Side-chain replacements in a nanobody against a Bacillales DUF1292 domain-containing protein

The target is a DUF1292 domain-containing protein from Bacillales: MNETYRETSGLTEAFGPDLILEDERGHEEHYRVVTEMEIDQQHYAVLRLHGDPDEEAFLFRVVPDGDGFIVEDVEDDDEWERAAEVYRQIVCRH

The starting nanobody, numbered sequentially along its chain, is: QVQLVESGGGLVQAGGSLRLSCAASGFIENVWRMEWYRQAPGKEREGVAWLRGDGHGTRYADSVKGRFTISRDNAKNTVYLQMNSLKPEDTAVYYCNVVSRLSINGFKDYWGQGTQVTVSA

The predicted pose of the binder on its target:
Amino acid sequence: MNETYRETSGLTEAFGPDLILEDERGHEEHYRVVTEMEIDQQHYAVLRLHGDPDEEAFLFRVVPDGDGFIVEDVEDDDEWERAAEVYRQIVCRH
Amino acid sequence: QVQLVESGGGLVQAGGSLRLSCAASGFIENVWRMEWYRQAPGKEREGVAWLRGDGHGTRYADSVKGRFTISRDNAKNTVYLQMNSLKPEDTAVYYCNVVSRLSINGFKDYWGQGTQVTVSA
Repeated sequence: MNETYRETSGLTEAFGPDLILEDERGHEEHYRVVTEMEIDQQHYAVLRLHGDPDEEAFLFRVVPDGDGFIVEDVEDDDEWERAAEVYRQIVCRH
Repeated sequence: QVQLVESGGGLVQAGGSLRLSCAASGFIENVWRMEWYRQAPGKEREGVAWLRGDGHGTRYADSVKGRFTISRDNAKNTVYLQMNSLKPEDTAVYYCNVVSRLSINGFKDYWGQGTQVTVSA
């Protein structure tokens, strides 16, 4: 792979593999970090809901905020597709 | 739950052709990607071909480019891999994969069990 991406672990190292995030209504949801990656200096994470039997995964952009972080929706379809493609290269290779 | 089932594998002589099919047992919403992977004995699984969910983009591994074609039927229930000019190196178990984008952030993978392709000299 000669692409401008790498698998990372910054969130997991700083906060552990389990995260509590708020949804759009302010409700707390418990996630587990599945994969982290950096693409062109942007940090992304793929998460799964804790205890969710449906195996749905969620892709977010991760942005530093002080000594913590915020997750952002990846609303631009081209950005989402690029990040999802990188994620698939990481997980499908292993 | 929806399952994917591959078929069409088998034994074929080098230079021959096969057409693999991947059928979904039910409806999959908002398909983003359809892909074929293969795994030869003692090797890691590798991507072979992918097709954009809207049908307007394809990509192939260099080793199969010009010989293999990924496609989808009009009803969008079945994904195909047409394999022409087969070589012994193409011997592998072939897997199909469908990715559904469920929301802005959410997505889900579907995988088949695989079908064996064996290409004899």

All structures and binding outcomes here are computational predictions, and none comes from an assay.

For N105→M/G106→W, in the binder's CDR3, predicted binding is far lower than for the starting design. N105 originally rests against target F58 and F60 and hydrogen-bonds to D73 and the L59 backbone, while G106 grazes E56, A57 and F58. The mutant cannot be placed reliably. Losing the polar amide or adding a bulky ring could each be responsible.

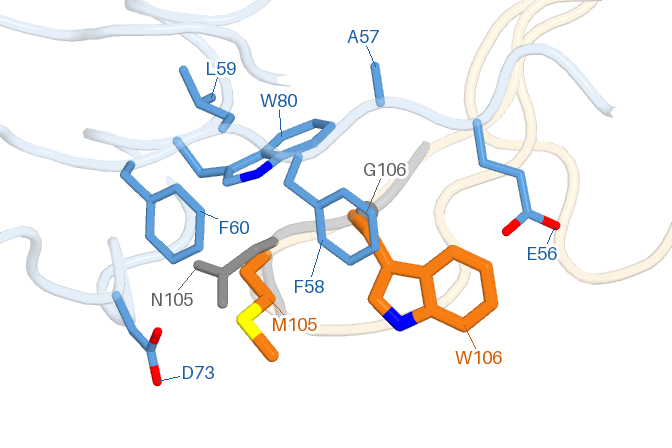
N105→M/G106→W near target F58, L59, F60 and D73, with old side chains in gray, new ones in orange and target residues in blue. In every panel, a dashed line is a polar contact in that particular model; the discussion ignores those that don't recur across predictions.

The CDR3 pair R101→F/F107→N is predicted to be strongly affinity-reducing. In the current lead, R101 forms a salt bridge with target D77 and lies against W80, while F107 nestles among V46, A57, W80 and Y87. No dependable complex emerges, plausibly because the mutant gives up both a complementary charge and a hydrophobic anchor.

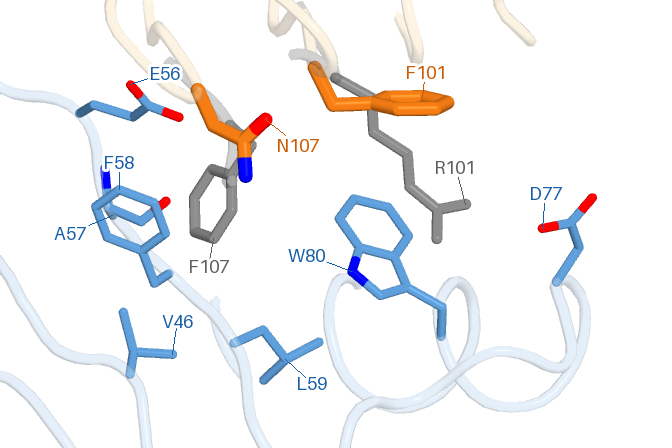
R101→F/F107→N, overlaid on the earlier pose, with target V46, A57, D77 and W80.

The L102→V/G106→N mutant is predicted to bind less avidly than the current lead. It shortens the CDR3 side chain touching target E56 and puts an amide where glycine skims the strand at A57 and F58. Its position on the target is uncertain, and those modest original contacts do not explain the loss.

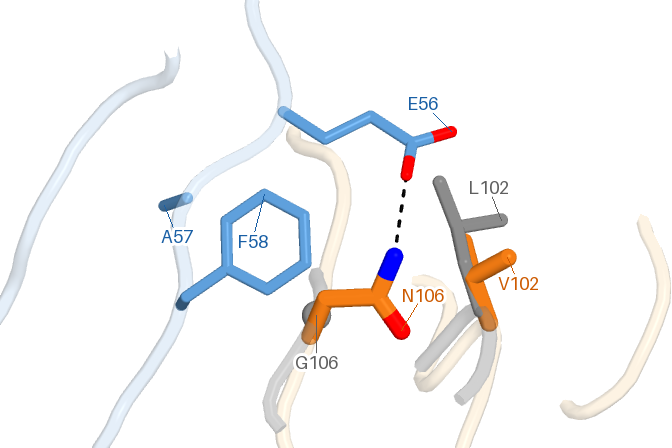
L102→V/G106→N beside target E56, A57 and F58.

N97→E/R101→D, both in CDR3, appears to impair modelled binding. The hydrogen bond from binder N97 to target R88 disappears, and glutamate finds no lasting partner. The nanobody docks differently, with D101 engaging target R48 and Y87 instead of D77 and W80. Repulsion between D101 and the acidic D77 may encourage this shift.

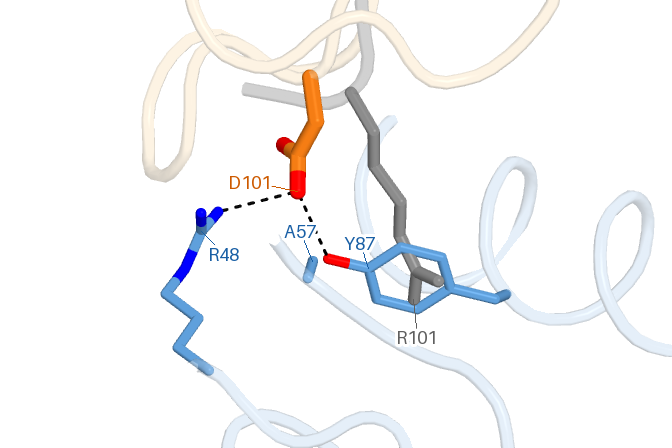
R101→D with target R48, A57 and Y87, the old binder overlaid on the new pose.

It seems that L102→I/I104→L, when placed in the current lead, is inconsequential for predicted binding. Binder I102 touches target E56 as leucine does. L104 keeps the contact with D73 and adds E75, but lacks the backbone hydrogen bond to W80. These CDR3 sites apparently accept either isomer, and the lead is unchanged.

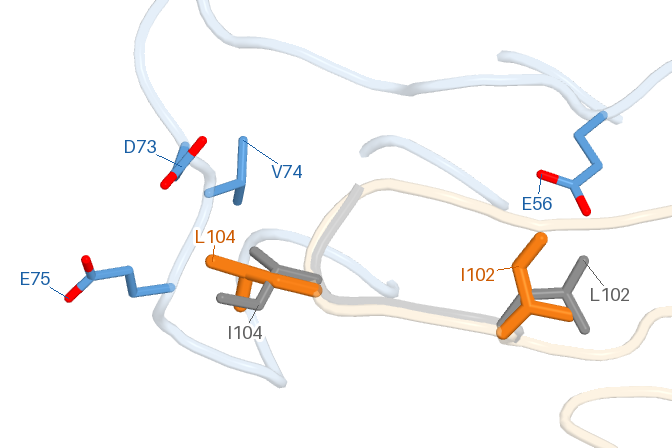
L102→I/I104→L near target E56, D73, V74 and E75.

The I104→P/F107→I mutant spares predicted affinity and is not carried forward. Binder P104 only brushes target D73 and loses the backbone hydrogen bond to W80. I107 gives up packing against V46 and A57 but retains W80, Y87 and the backbone bond to A57, while binder N105 gains contact with L59. A smaller hydrophobic group thus seems adequate at 107.

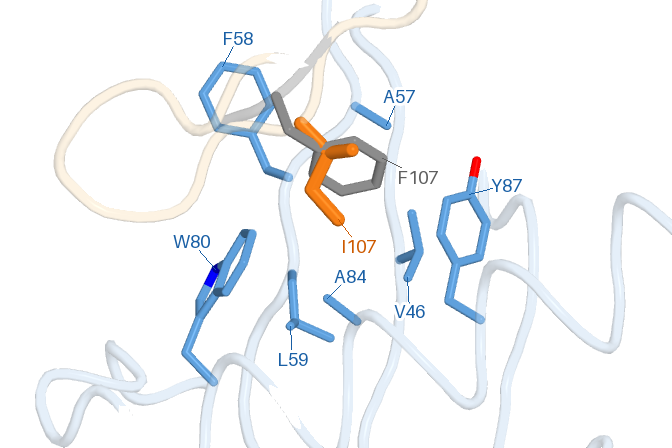
F107→I among target V46, A57, W80 and Y87.

For N97→G/D109→Y, computed binding is lower. Both CDR3 residues originally engage target R88, by a hydrogen bond and a salt bridge respectively. Glycine offers no substitute, and tyrosine merely leans on the arginine. In CDR1, binder W32 trades A84 and R88 for D77, and R33 pairs with E81, while N105 loses its packing against D73. Removing two polar links to R88 together may be too costly.

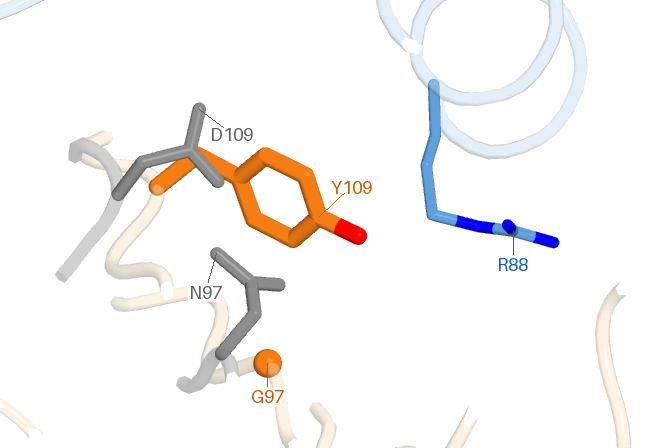
N97→G/D109→Y around target R88.

I104→V/G106→R is predicted to be affinity-neutral, so the current lead stands. Binder V104 touches target D73 and E75 without the backbone bond to W80. R106 goes beyond glycine's faint contacts, forming a salt bridge with E56 and lying against F58. Lost packing between binder W32 and target R88, and between N105 and D73, may offset that gain.

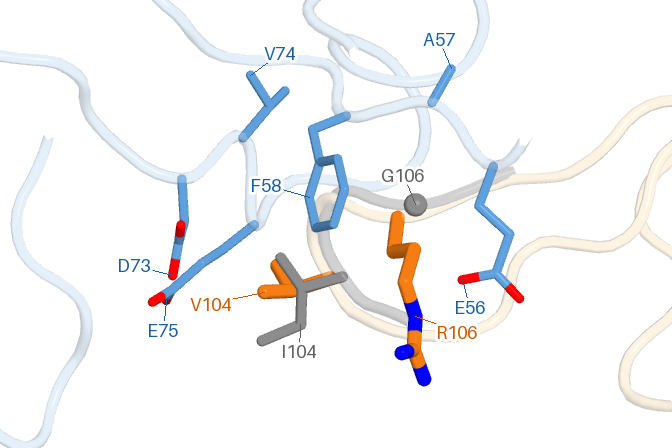
I104→V/G106→R with target E56, F58, D73 and E75.

The R52→Y/D109→V mutant is predicted to bind more avidly and becomes the current lead. In CDR2, R52 has no persistent partner, whereas Y52 hydrogen-bonds to target E85. V109 exchanges the salt bridge to R88 for nonpolar contact. The gain comes although binder R33 approaches the like-charged R88, W32 leaves R88, and I104 loses its bond to W80. The new tyrosine bond may contribute, but neither replacement is tested alone.

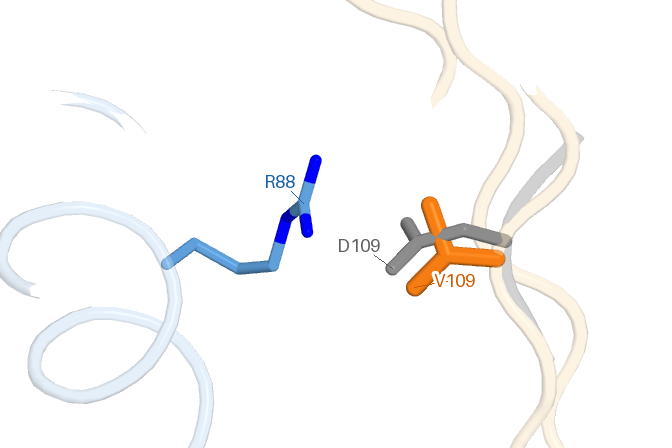
D109→V beside target R88.

V99→I/I104→Y, both in CDR3, appears to impair predicted binding. Binder I99 sits against target R88 as valine does. Y104 keeps D73 and E75 and restores the backbone bond to W80, but neighboring N105 loses contact with F58. Added bulk may displace the loop, although the contacts give only a partial explanation.

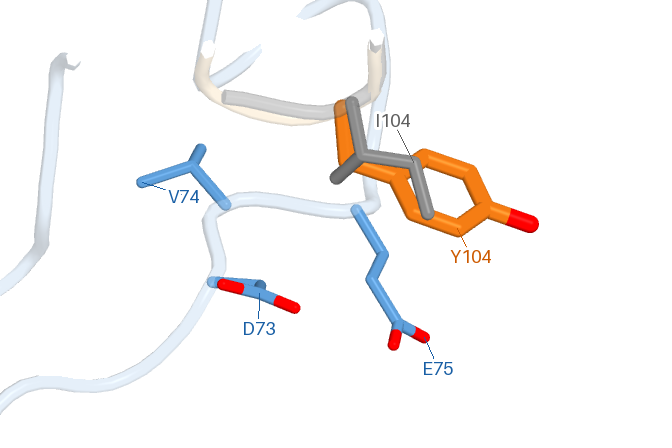
I104→Y near target D73, V74 and E75.

It seems that G106→N/F107→R, when placed in the current lead, is highly unfavorable to predicted binding. Binder G106 lightly touches the target strand, and F107 packs against V46, A57, L59, W80 and Y87. The mutant has no credible docked structure. A charge probably suits this hydrophobic site poorly, though N106 also occurs in an earlier weakened mutant and may share responsibility.

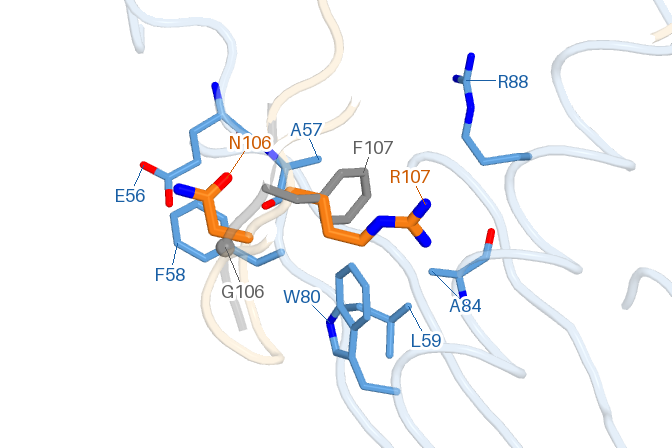
G106→N/F107→R, overlaid on the earlier pose, with target A57, F58, L59 and W80.

The L51→I/N97→S mutant boosts predicted affinity and becomes the current lead. Neither leucine nor isoleucine at CDR2 position 51 holds a contact with the target. N97 by now only skims target R88, whereas S97 hydrogen-bonds to it. The short hydroxyl side chain may meet the arginine at a better angle, although an indirect contribution from I51 remains possible.

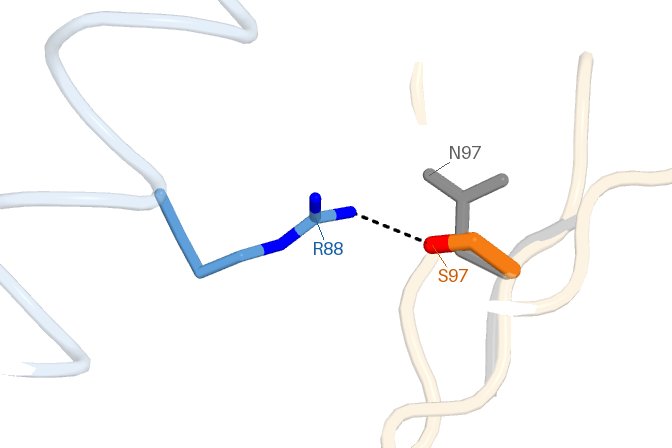
N97→S beside target R88.

For L102→P/I104→V, predicted binding is steady, and the current lead is retained. Binder P102 has less contact with target E56 than leucine, while V104 preserves D73 and E75. Binder F107 gains L59, and K108 exchanges a hydrogen bond to the D54 backbone for packing against E56. Leucine's contact at 102 therefore seems dispensable.

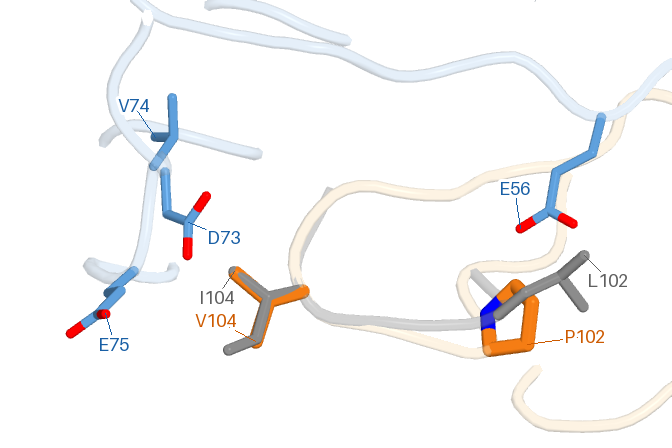
L102→P/I104→V with target E56, D73, V74 and E75.

S97→M/R101→Y is predicted to be sharply affinity-reducing. Methionine lacks the hydroxyl that links binder S97 to target R88, and tyrosine cannot reproduce the salt bridge from R101, which also rests on W80, to D77. No trustworthy pose is found, and the two losses cannot be separated.

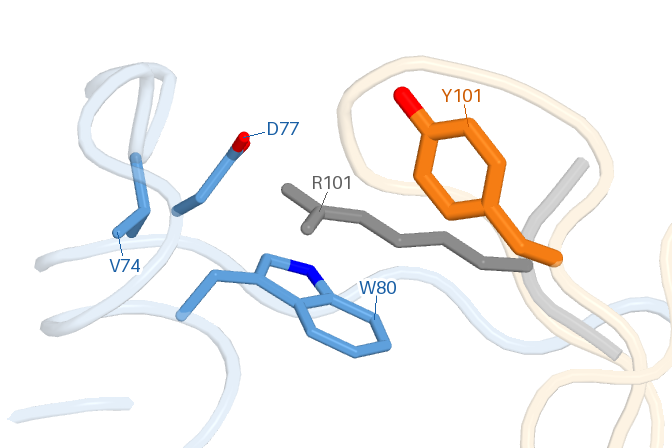
R101→Y near target V74, D77 and W80.

The R101→Y/F107→E mutant is expected to bind far less avidly than the current lead. It again removes the binder's charge partner for target D77, and it puts a carboxylate where phenylalanine packs against V46, A57, F58, W80 and Y87. The complex is not modelled with confidence. As with asparagine and arginine, a polar group at 107 probably fits poorly.

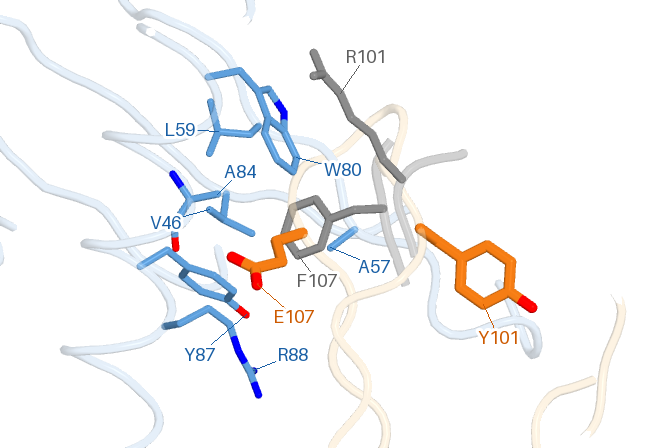
R101→Y/F107→E, overlaid on the earlier pose, with target V46, L59, W80 and Y87.

L102→P/G106→P appears to improve predicted binding and is carried forward. Binder P102 lets go of target E56, while P106 turns glycine's glancing contacts into packing against E56 and F58. Binder R101 gains a hydrogen bond to the V74 backbone, and F107 reaches L59. N105 loses F60 and now bonds to the L59 backbone through its side chain, and K108 loses its bond to D54. Since P102 also occurs in a neutral mutant, P106 is the likelier contributor, perhaps by stiffening the loop, but it is not tested alone.

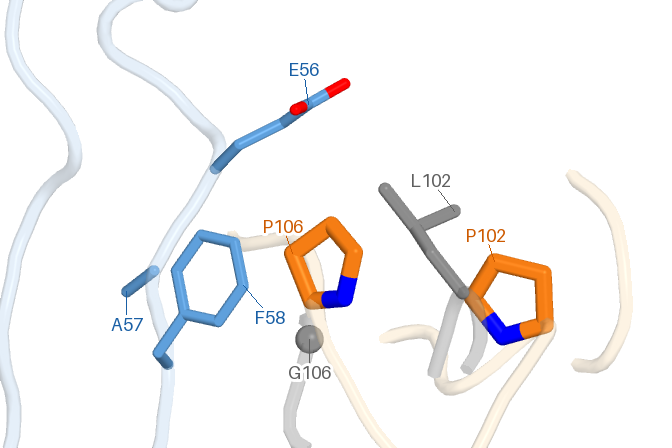
L102→P/G106→P beside target E56, A57 and F58.

The best design overall carries L51→I/R52→Y/N97→S/L102→P/G106→P/D109→V. It has a confidently modelled interface and is predicted to bind far better than the starting nanobody.

Its sequence is: QVQLVESGGGLVQAGGSLRLSCAASGFIENVWRMEWYRQAPGKEREGVAWIYGDGHGTRYADSVKGRFTISRDNAKNTVYLQMNSLKPEDTAVYYCSVVSRPSINPFKVYWGQGTQVTVSA

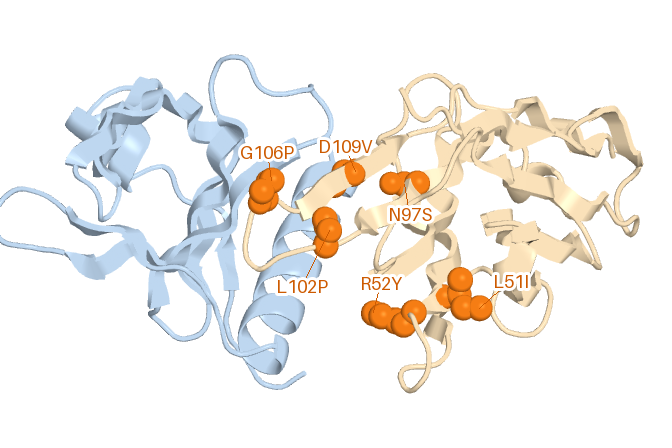
The whole final complex, with the target in pale blue, the binder in pale orange and the side chains that differ from the start as orange spheres.

The predictions favor a CDR3 that lies along the target strand around A57 and L59 and reaches the helix bearing W80 and R88. Binder position 107 suits a hydrophobic side chain, phenylalanine or isoleucine, against target W80 and Y87. Position 101 favors arginine opposite D77, and N105 supplies hydrogen bonds to D73 and L59. Proline at 106 packs against E56 and F58, although glycine and arginine are also accommodated. Positions 102 and 104 are more permissive, accepting several aliphatic residues or proline.

Along the helix, the favored design surrounds target R88 with a small hydrogen-bonding residue at 97, the acidic E35, and valines at 99 and 109. Binder Y52 hydrogen-bonds to target E85, and the unchanged W32 covers W80, E81, A84 and E85. The predictions argue against polar or charged residues at 107, losing arginine at 101, and glycine, glutamate or methionine at 97. They also disfavor asparagine or tryptophan at 106, methionine at 105, isoleucine at 99, and tyrosine at 104 or 109. Each of these cautions rests on paired replacements, so individual effects remain inferences.